Scientist: One residue stands out on this target: a phenylalanine in a loop between helices, a greasy aromatic ring among many polar neighbours. The target is a LysR family transcriptional regulator from Lactobacillus, a class of DNA-binding proteins, and this chain may be only one domain of it. The binder is a nanobody. What makes it grip better?

The target sequence: MDLKPKRMITMEINKLKTFVELASTLSFSETAANLFINQSSVSKQIKSLERELNCELFIRSNRQVRMTEYAKILFPAAQKIIKLNDQALSDLRNCIQDRYDKIIIGVLPIFWNYSFFDQISSFKR

The starting nanobody, our first template: QVQLQESGGGLVQAGGSLRLSCAASGRIDSNWRFGWFRQAPGKEREFVATIEWGSGDTYYTDSVKGRFTISRDNAKNTVYLQMNSLKPDDTAVYYCAAQDSFAYYGGGRRKHLYWGQGTQVTVSS

The predicted pose of the binder on its target:
């Protein structure tokens, strides 16, 4: 990083999706199932997000999961960010499709990440 | 709307192989994904493997990589889990799961995660 301080932290969209899912289920195991990943991966993604934001988002007590006040602040914003991200990818996908009527879209690693596969599914509308 | 029926479980000696099947009834589109989860006695359910119905792309939890193979047969609407080099630690009830990821990104999130009834796999030493 040339001139920017390392404290410029960017929230990764997949971590936000995991956060929103856990906030909805309040269950690490159900969240893992819904996302088709390990429970340990859910835990790691949440801890990574908490570290980036320098605040706790969930409290585990007696096998119960609760949102903190920080999580309650983040939740509606995270939902909007995810919705805008998904909409932007859908809009771009539609524009690309109009230009490639007869061309099969090439597969790039960045377009086949976990989130991008989910975005492509809206194409079938 | 989608019903899942697992089969192929049973008793097998360590080092042996089993092939699990998950037959789906109902409409399956290219944006669906299928997965296998397992739950050993006294443990939480854990993710094993997933396959994207359209692309055929697969993903595995680390403990089964190289030993288990998930595959699909589009004509039979069936997903398979080939389990080789089985270990006693693989003993669990194995569940098939399916998700229409299109519904998540089509405006207004609805989780359509479907589960089979489970099939027992027992690996004896």
């Amino acid at each position: 990083m040339d001139l920017k301080p390392k404290r410029m932290i960017t929230m990764e969209i997949n971590k936000l999706k995991t956060f929103v899912e856990l906030a909805s289920t309040l269950s690490f195991s159900e969240t893992a199932a819904n996302l088709f990943i390990n429970q340990s991966s859910v835990s790691k993604q949440i801890k990574s997000l908490e570290r980036e934001l320098n605040c706790e988002l969930f409290i585990r007590s007696n096998r119960q999961v609760r949102m903190t006040e920080y999580a309650k602040i983040l939740f509606p914003a995270a939902q909007k960010i995810i919705k805008l991200n998904d909409q932007a990818l859908s809009d771009l996908r539609n524009c690309i499709q109009d230009r490639y009527d007869k061309i099969i879209i090439g597969v790039l690693p960045i377009f086949w990440n976990y989130s991008f596969f989910d975005q492509i599914s809206s194409f079938k509308r | 709307q989608v019903q899942l029926q697992e089969s192929g479980g049973g008793l097998v000696q360590a080092g042996g192989s089993l092939r699990l099947s998950c037959a789906a009834s109902g409409r399956i589109d290219s944006n669906w994904r299928f997965g296998w989860f397992r739950q050993a006695p006294g443990k939480e359910r854990e993710f094993v493997a997933t396959i994207e119905w359209g692309s055929g792309d697969t993903y595995y939890t680390d403990s089964v990589k190289g030993r288990f193979t998930i595959s699909r047969d589009n004509a039979k609407n069936t997903v398979y889990l080939q389990m080789n080099s089985l270990k006693p630690d693989d003993t669990a009830v194995y569940y098939c799961a399916a998700q229409d990821s299109f519904a998540y990104y089509g405006g207004g999130r609805r989780k359509h995660l479907y589960w089979g009834q489970g099939t027992q796999v027992t690996v004896s030493s």

Colleague: That phenylalanine is Phe36, counting sequentially along the chain, as we should for the nanobody too. Everything here about structure or binding is computed, not observed at the bench. The starting template has no reliable modelled placement on the target, so its own contacts can't be described.

Scientist: Start in CDR3, with L113T. Is it true, as some suspect, that this mutant binds more poorly than the template?

Colleague: No, predicted binding is comparable, so the template stays. The binder's new Thr113 rests against the target's Phe36. Threonine is smaller and more polar than leucine, but it probably keeps enough side chain to cover part of the ring.

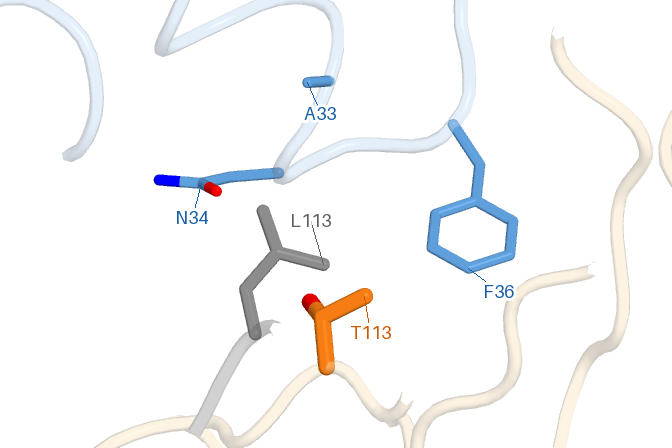
Close-up of L113T with target residues Ala33, Asn34 and Phe36; the old side chain is gray, the new one orange and the target's residues blue. The close-ups each come from a single predicted structure, whose polar contacts are dashed; the text goes by what most predictions agree on, which may be fewer bonds.

Scientist: Next is S55D in CDR2, a small polar side chain exchanged for an acidic one. Does the mutant gain or lose affinity?

Colleague: It is predicted to lose affinity, and the template is kept. Asp55 brings a negative charge, but neither version has a dependable pose, so the contacts don't tell us why it hurts.

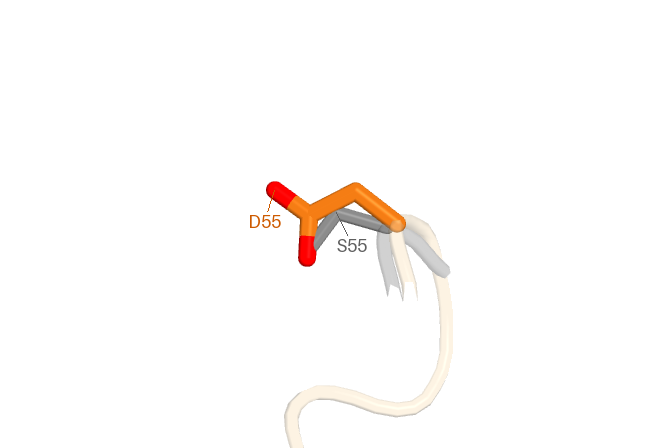
Close-up of S55D, with the old binder laid onto the new pose; no target residue is close enough to be drawn.

Scientist: Would N31D/K111H, one mutation in CDR1 and one in CDR3, tighten or loosen the grip?

Colleague: Loosen it, by prediction, so the template is unchanged. Both mutations make the binder less positive: one adds an acid, the other replaces lysine with a mostly neutral histidine. That may suit an acidic patch poorly, but no trustworthy contacts confirm it, and the two effects can't be separated.

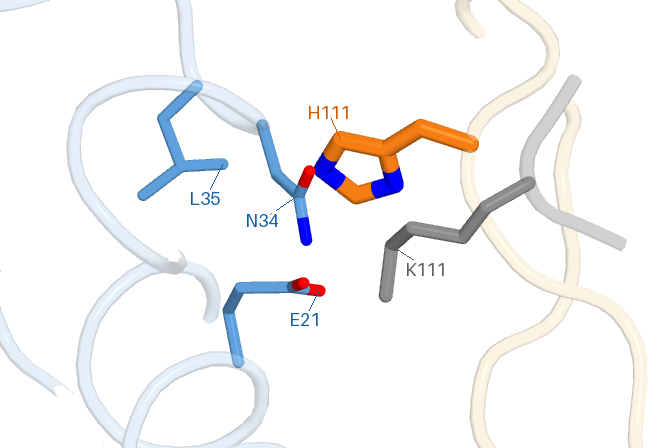
Close-up of K111H with target residues Glu21, Asn34 and Leu35.

Scientist: Now S30G/D57T/L113F, spread over all three CDRs. Is this mutant predicted to strengthen or weaken binding?

Colleague: Predicted to weaken it; the template stands. Phe113 offers a larger, aromatic surface than leucine, yet no reliable pose shows it being used. With three mutations together, none can be singled out for the loss.

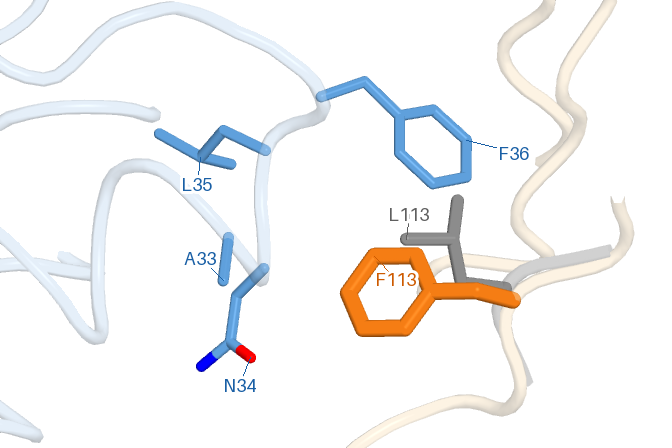
Close-up of L113F, with the old binder laid onto the new pose and target residues Ala33, Asn34, Leu35 and Phe36.

Scientist: S55D returns, joined by Q99N in CDR3. Does the S55D/Q99N mutant bind more poorly than the template, as one might suppose?

Colleague: Yes, that is the prediction, and the template remains. Asp55 was unfavourable alone, so it may account for the loss here. What Asn99 does is hidden, because again there is no dependable pose.

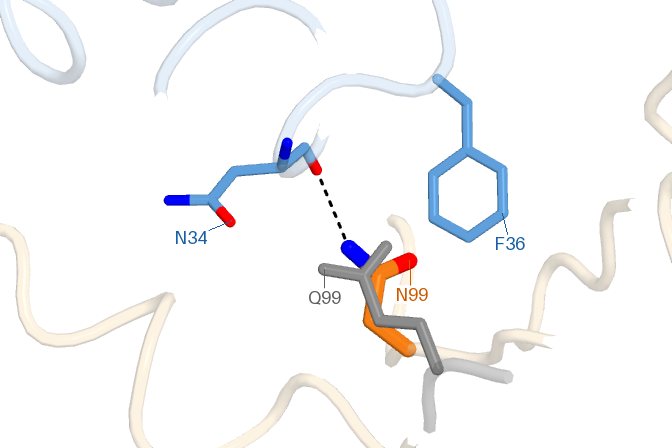
Close-up of Q99N with target residues Asn34 and Phe36.

Scientist: G35A/A97R adds a methyl group in CDR1 and a long, charged side chain in CDR3. Gain or loss of affinity?

Colleague: A loss, as modelled, and the template is retained. Arg97 is far bulkier than alanine and may not fit, but no reliable contacts test that idea, nor do they separate it from G35A.

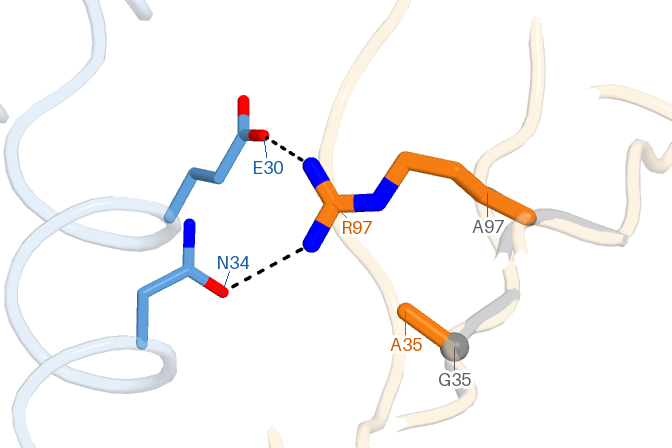
Close-up of A97R and G35A, with the old binder laid onto the new pose and target residues Glu30 and Asn34.

Scientist: Would R33L, in CDR1, tighten or loosen the hold on the target?

Colleague: Loosen it, the predictions say, so Arg33 stays in the template. Leucine gives up arginine's positive charge and its hydrogen bonding. That is the likely cost, though neither pose is clear enough to show which contact is lost.

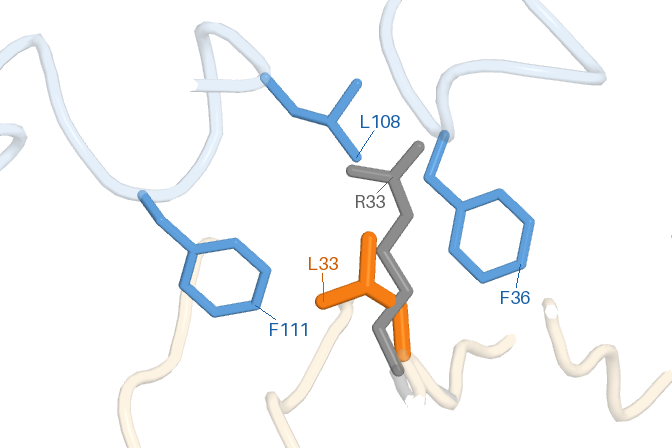
Close-up of R33L, with the old binder laid onto the new pose and target residues Phe36, Leu108 and Phe111.

Scientist: S101F/F102L moves the aromatic ring one place along CDR3. Is binding predicted to strengthen or weaken?

Colleague: To weaken, and the template holds. The pair keeps one phenylalanine but puts it at 101 and leaves an aliphatic leucine at 102. Without a trustworthy pose, the contacts explain nothing further.

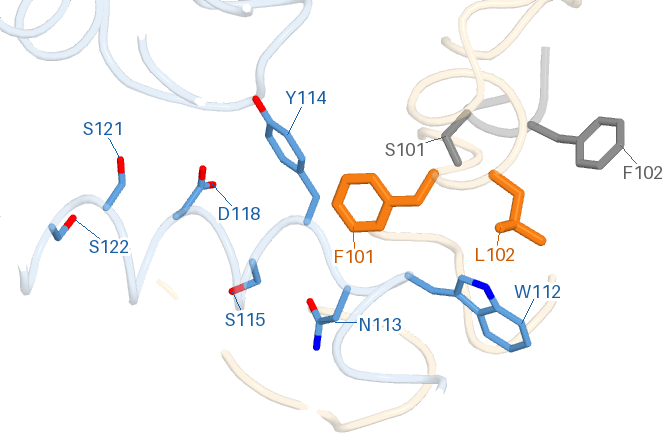
Close-up of F102L and S101F with target residues Trp112, Asn113, Tyr114, Ser115, Asp118, Ser121 and Ser122.

Scientist: Back to position 33, with R33V. Is it true that this mutant binds less well than the template?

Colleague: Yes, it is predicted to bind more weakly, and the template keeps Arg33. Valine, like leucine, is uncharged and can't hydrogen-bond through its side chain, so the same inference fits both. The pose is still uncertain.

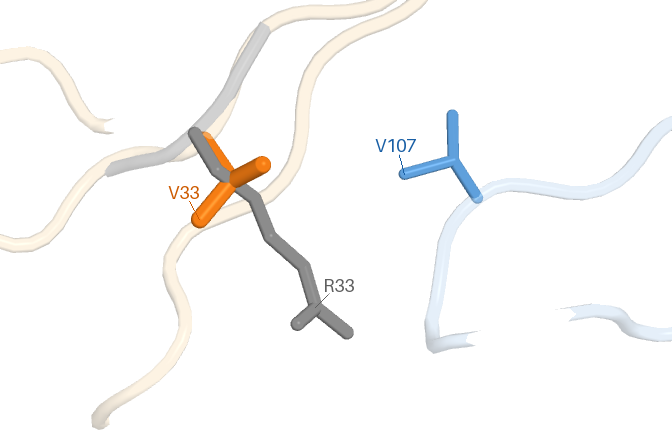
Close-up of R33V, with the old binder laid onto the new pose and target residue Val107.

Scientist: And L113G, which removes the side chain at 113 altogether. Does the mutant gain or lose affinity?

Colleague: It loses affinity in the predictions, so the template is unchanged. Glycine has nothing to lay against a greasy surface, whereas threonine at this position still had something to offer. That is an inference, since Gly113 has no reliable pose.

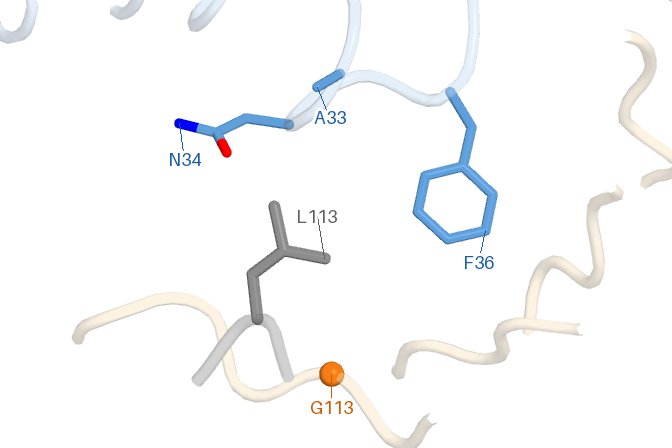
Close-up of L113G with target residues Ala33, Asn34 and Phe36.

Scientist: F34W/T50Y/F102Y puts large aromatics in CDR1, CDR2 and CDR3. Would it tighten or loosen the grip?

Colleague: Tighten it, by prediction, and this mutant becomes the template. The binder's Tyr50 now packs against the target's Phe36, where a small threonine stood before. Trp34 and Tyr102 make no lasting contact, so Tyr50 is the visible candidate, but the three arrived together and the credit stays shared.

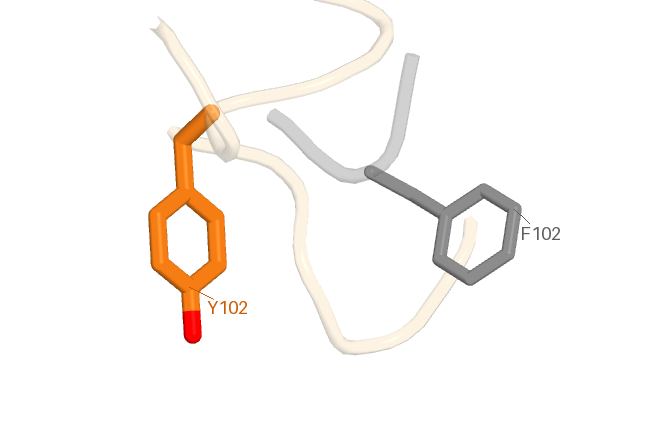
Close-up of F102Y, with the old binder laid onto the new pose; no target residue is close enough to be drawn.

Scientist: On that new template, take G106S in CDR3. Is it predicted to strengthen or weaken binding?

Colleague: To weaken it; Gly106 stays in the template. The glycine itself has no steady contact with the target, and the serine mutant has no dependable pose. The contacts therefore don't explain the loss, though even a small added side chain may be unwelcome there.

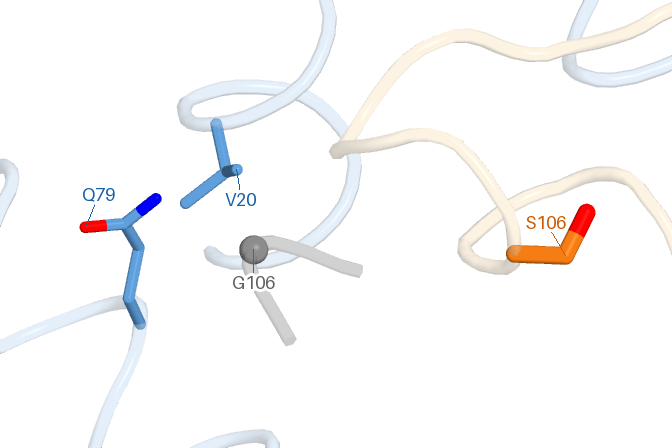
Close-up of G106S, with the variant laid onto the earlier design's pose and target residues Val20 and Gln79.

Scientist: Y50T undoes one of the three aromatic mutations. Does this mutant bind more poorly than the template?

Colleague: Yes, as predicted, so the template keeps Tyr50. The tyrosine's packing on the target's Phe36 is gone, and no reliable pose replaces it. Here position 50 is tested alone, which supports the inference that a broad aromatic side chain matters there.

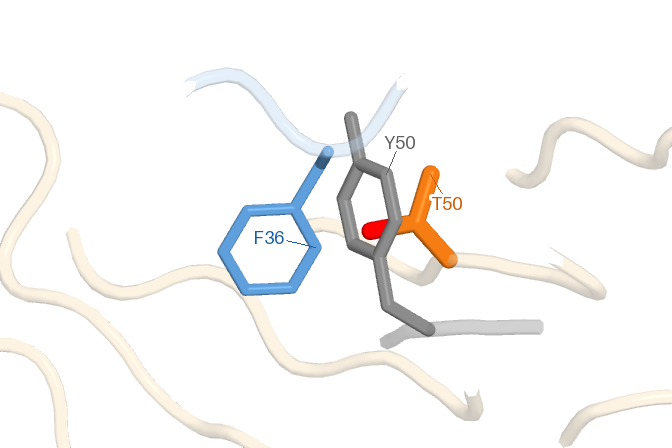
Close-up of Y50T with target residue Phe36.

Scientist: Q99N comes back, this time without S55D. Gain or loss of affinity?

Colleague: A predicted gain, and Asn99 enters the template. Gln99's side chain hydrogen-bonds to the backbone of the target's Asn34 and packs on Phe36. The shorter Asn99 keeps the hydrogen bond but not the packing. Elsewhere, the binder's Lys111 now packs on the target's Glu21 and forms a salt bridge with it, a pairing of opposite charges that may help.

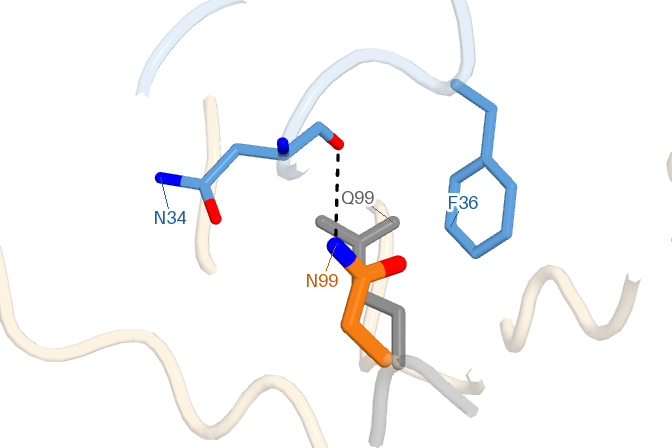
Close-up of Q99N with target residues Asn34 and Phe36.

Scientist: Would W34M, in CDR1, tighten or loosen the hold?

Colleague: Neither, likely; predicted binding is about the same, and the template keeps Trp34. Both the tryptophan and the methionine only graze the target's Phe36, which may be why the swap matters little. Lys111 loses its packing on Glu21, without a visible penalty.

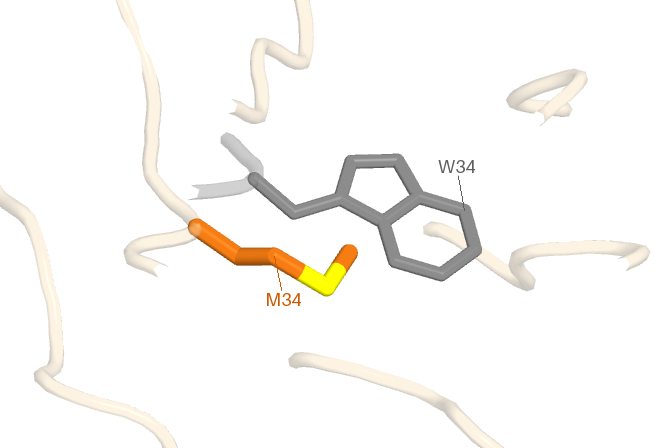
Close-up of W34M; no target residue is close enough to be drawn.

Scientist: Y50T/E52L/Y105R makes two changes in CDR2 and one in CDR3. Is it predicted to strengthen or weaken binding?

Colleague: To weaken it, and by a large margin; the template stands. In the template, Tyr50 packs on the target's Phe36 and Tyr105 on its Asp86, while Glu52 touches nothing steadily. The mutant has no reliable pose. Losing Tyr50's aromatic surface probably contributes, but this set alone can't apportion the blame.

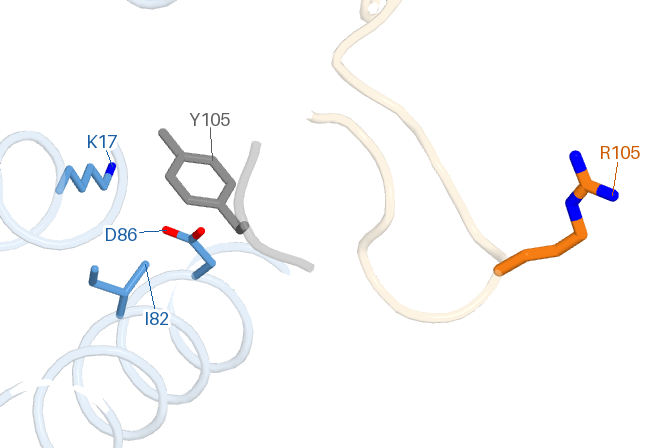
Close-up of Y105R, with the variant laid onto the earlier design's pose and target residues Lys17, Ile82 and Asp86.

Scientist: Then E52L/Y105R, with Tyr50 left in place. Does this mutant bind more poorly than the template?

Colleague: No, it is predicted to bind more strongly, and it becomes the template. It differs from the previous mutant only at position 50, so Tyr50 makes the difference between them. Leu52 has no steady contact, and Arg105 merely brushes the target's Ser90. The gain appears elsewhere, as the pose shifts: Arg33 hydrogen-bonds to the backbone of Asn34 and packs on Leu35, and Tyr102 packs on Asp86. Lys111 loses its contacts with Glu21. Which of the two mutations drives this is unresolved.

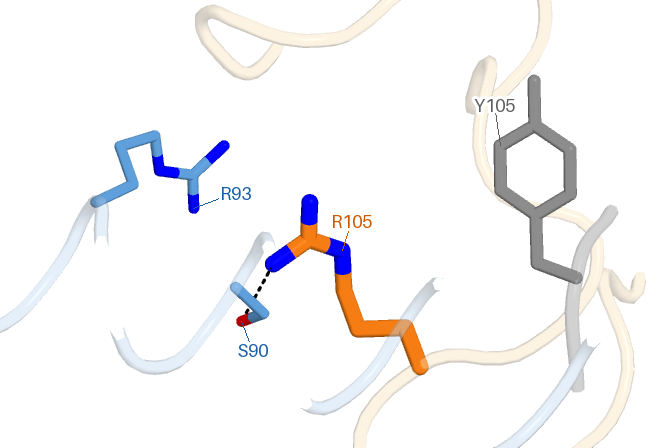
Close-up of Y105R, with the old binder laid onto the new pose and target residues Ser90 and Arg93.

Scientist: Where does that leave the design?

Colleague: That mutant is the overall best, predicted to bind far better than the starting nanobody, through an interface modelled with moderate confidence.

The final nanobody: QVQLQESGGGLVQAGGSLRLSCAASGRIDSNWRWGWFRQAPGKEREFVAYILWGSGDTYYTDSVKGRFTISRDNAKNTVYLQMNSLKPDDTAVYYCAANDSYAYRGGGRRKHLYWGQGTQVTVSS

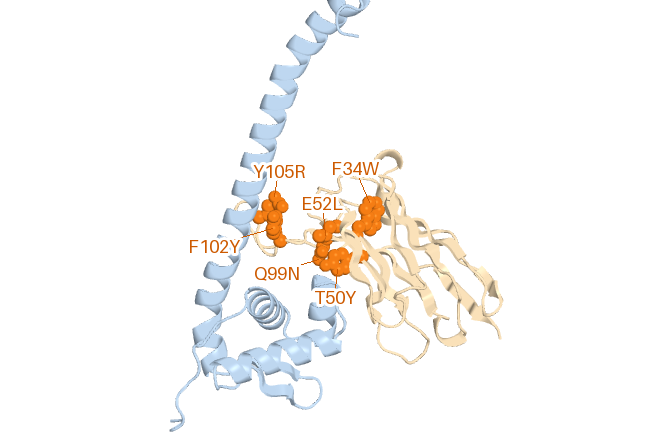
The whole final complex, target pale blue and binder pale orange, with the side chains that differ from the start as orange spheres.

Scientist: So what does this target want from a binder?

Colleague: The predictions favor a greasy, largely aromatic surface around the target's Phe36. Tyr50 is the best-supported part: threonine there is worse. Leu113 also packs on Phe36; threonine is tolerated, glycine is not, and phenylalanine failed only in company. Framework Phe37 and Phe47 join in, though neither was varied.

Beside that patch, polar groups matter. Position 33 wants arginine rather than leucine or valine. Position 99 favors a short amide, which reaches Asn34's backbone, although Q99N did not rescue S55D on the starting template.

Further along, Arg109 and Arg110 form salt bridges with the target's Glu21, so positive charge looks suitable there. Tyr104 hydrogen-bonds to Gln79 and packs on Ile82 and Lys83, and Tyr102 packs on Asp86 and Leu89. The two arginines and Tyr104 were never varied, and Tyr102 was tested only alongside other mutations.

The predictions advise against an acid at 55, any side chain yet tried at 106, and stripping 113 bare. Position 34 is forgiving. Leu52 and Arg105 are favored only as a pair, with Tyr50 present.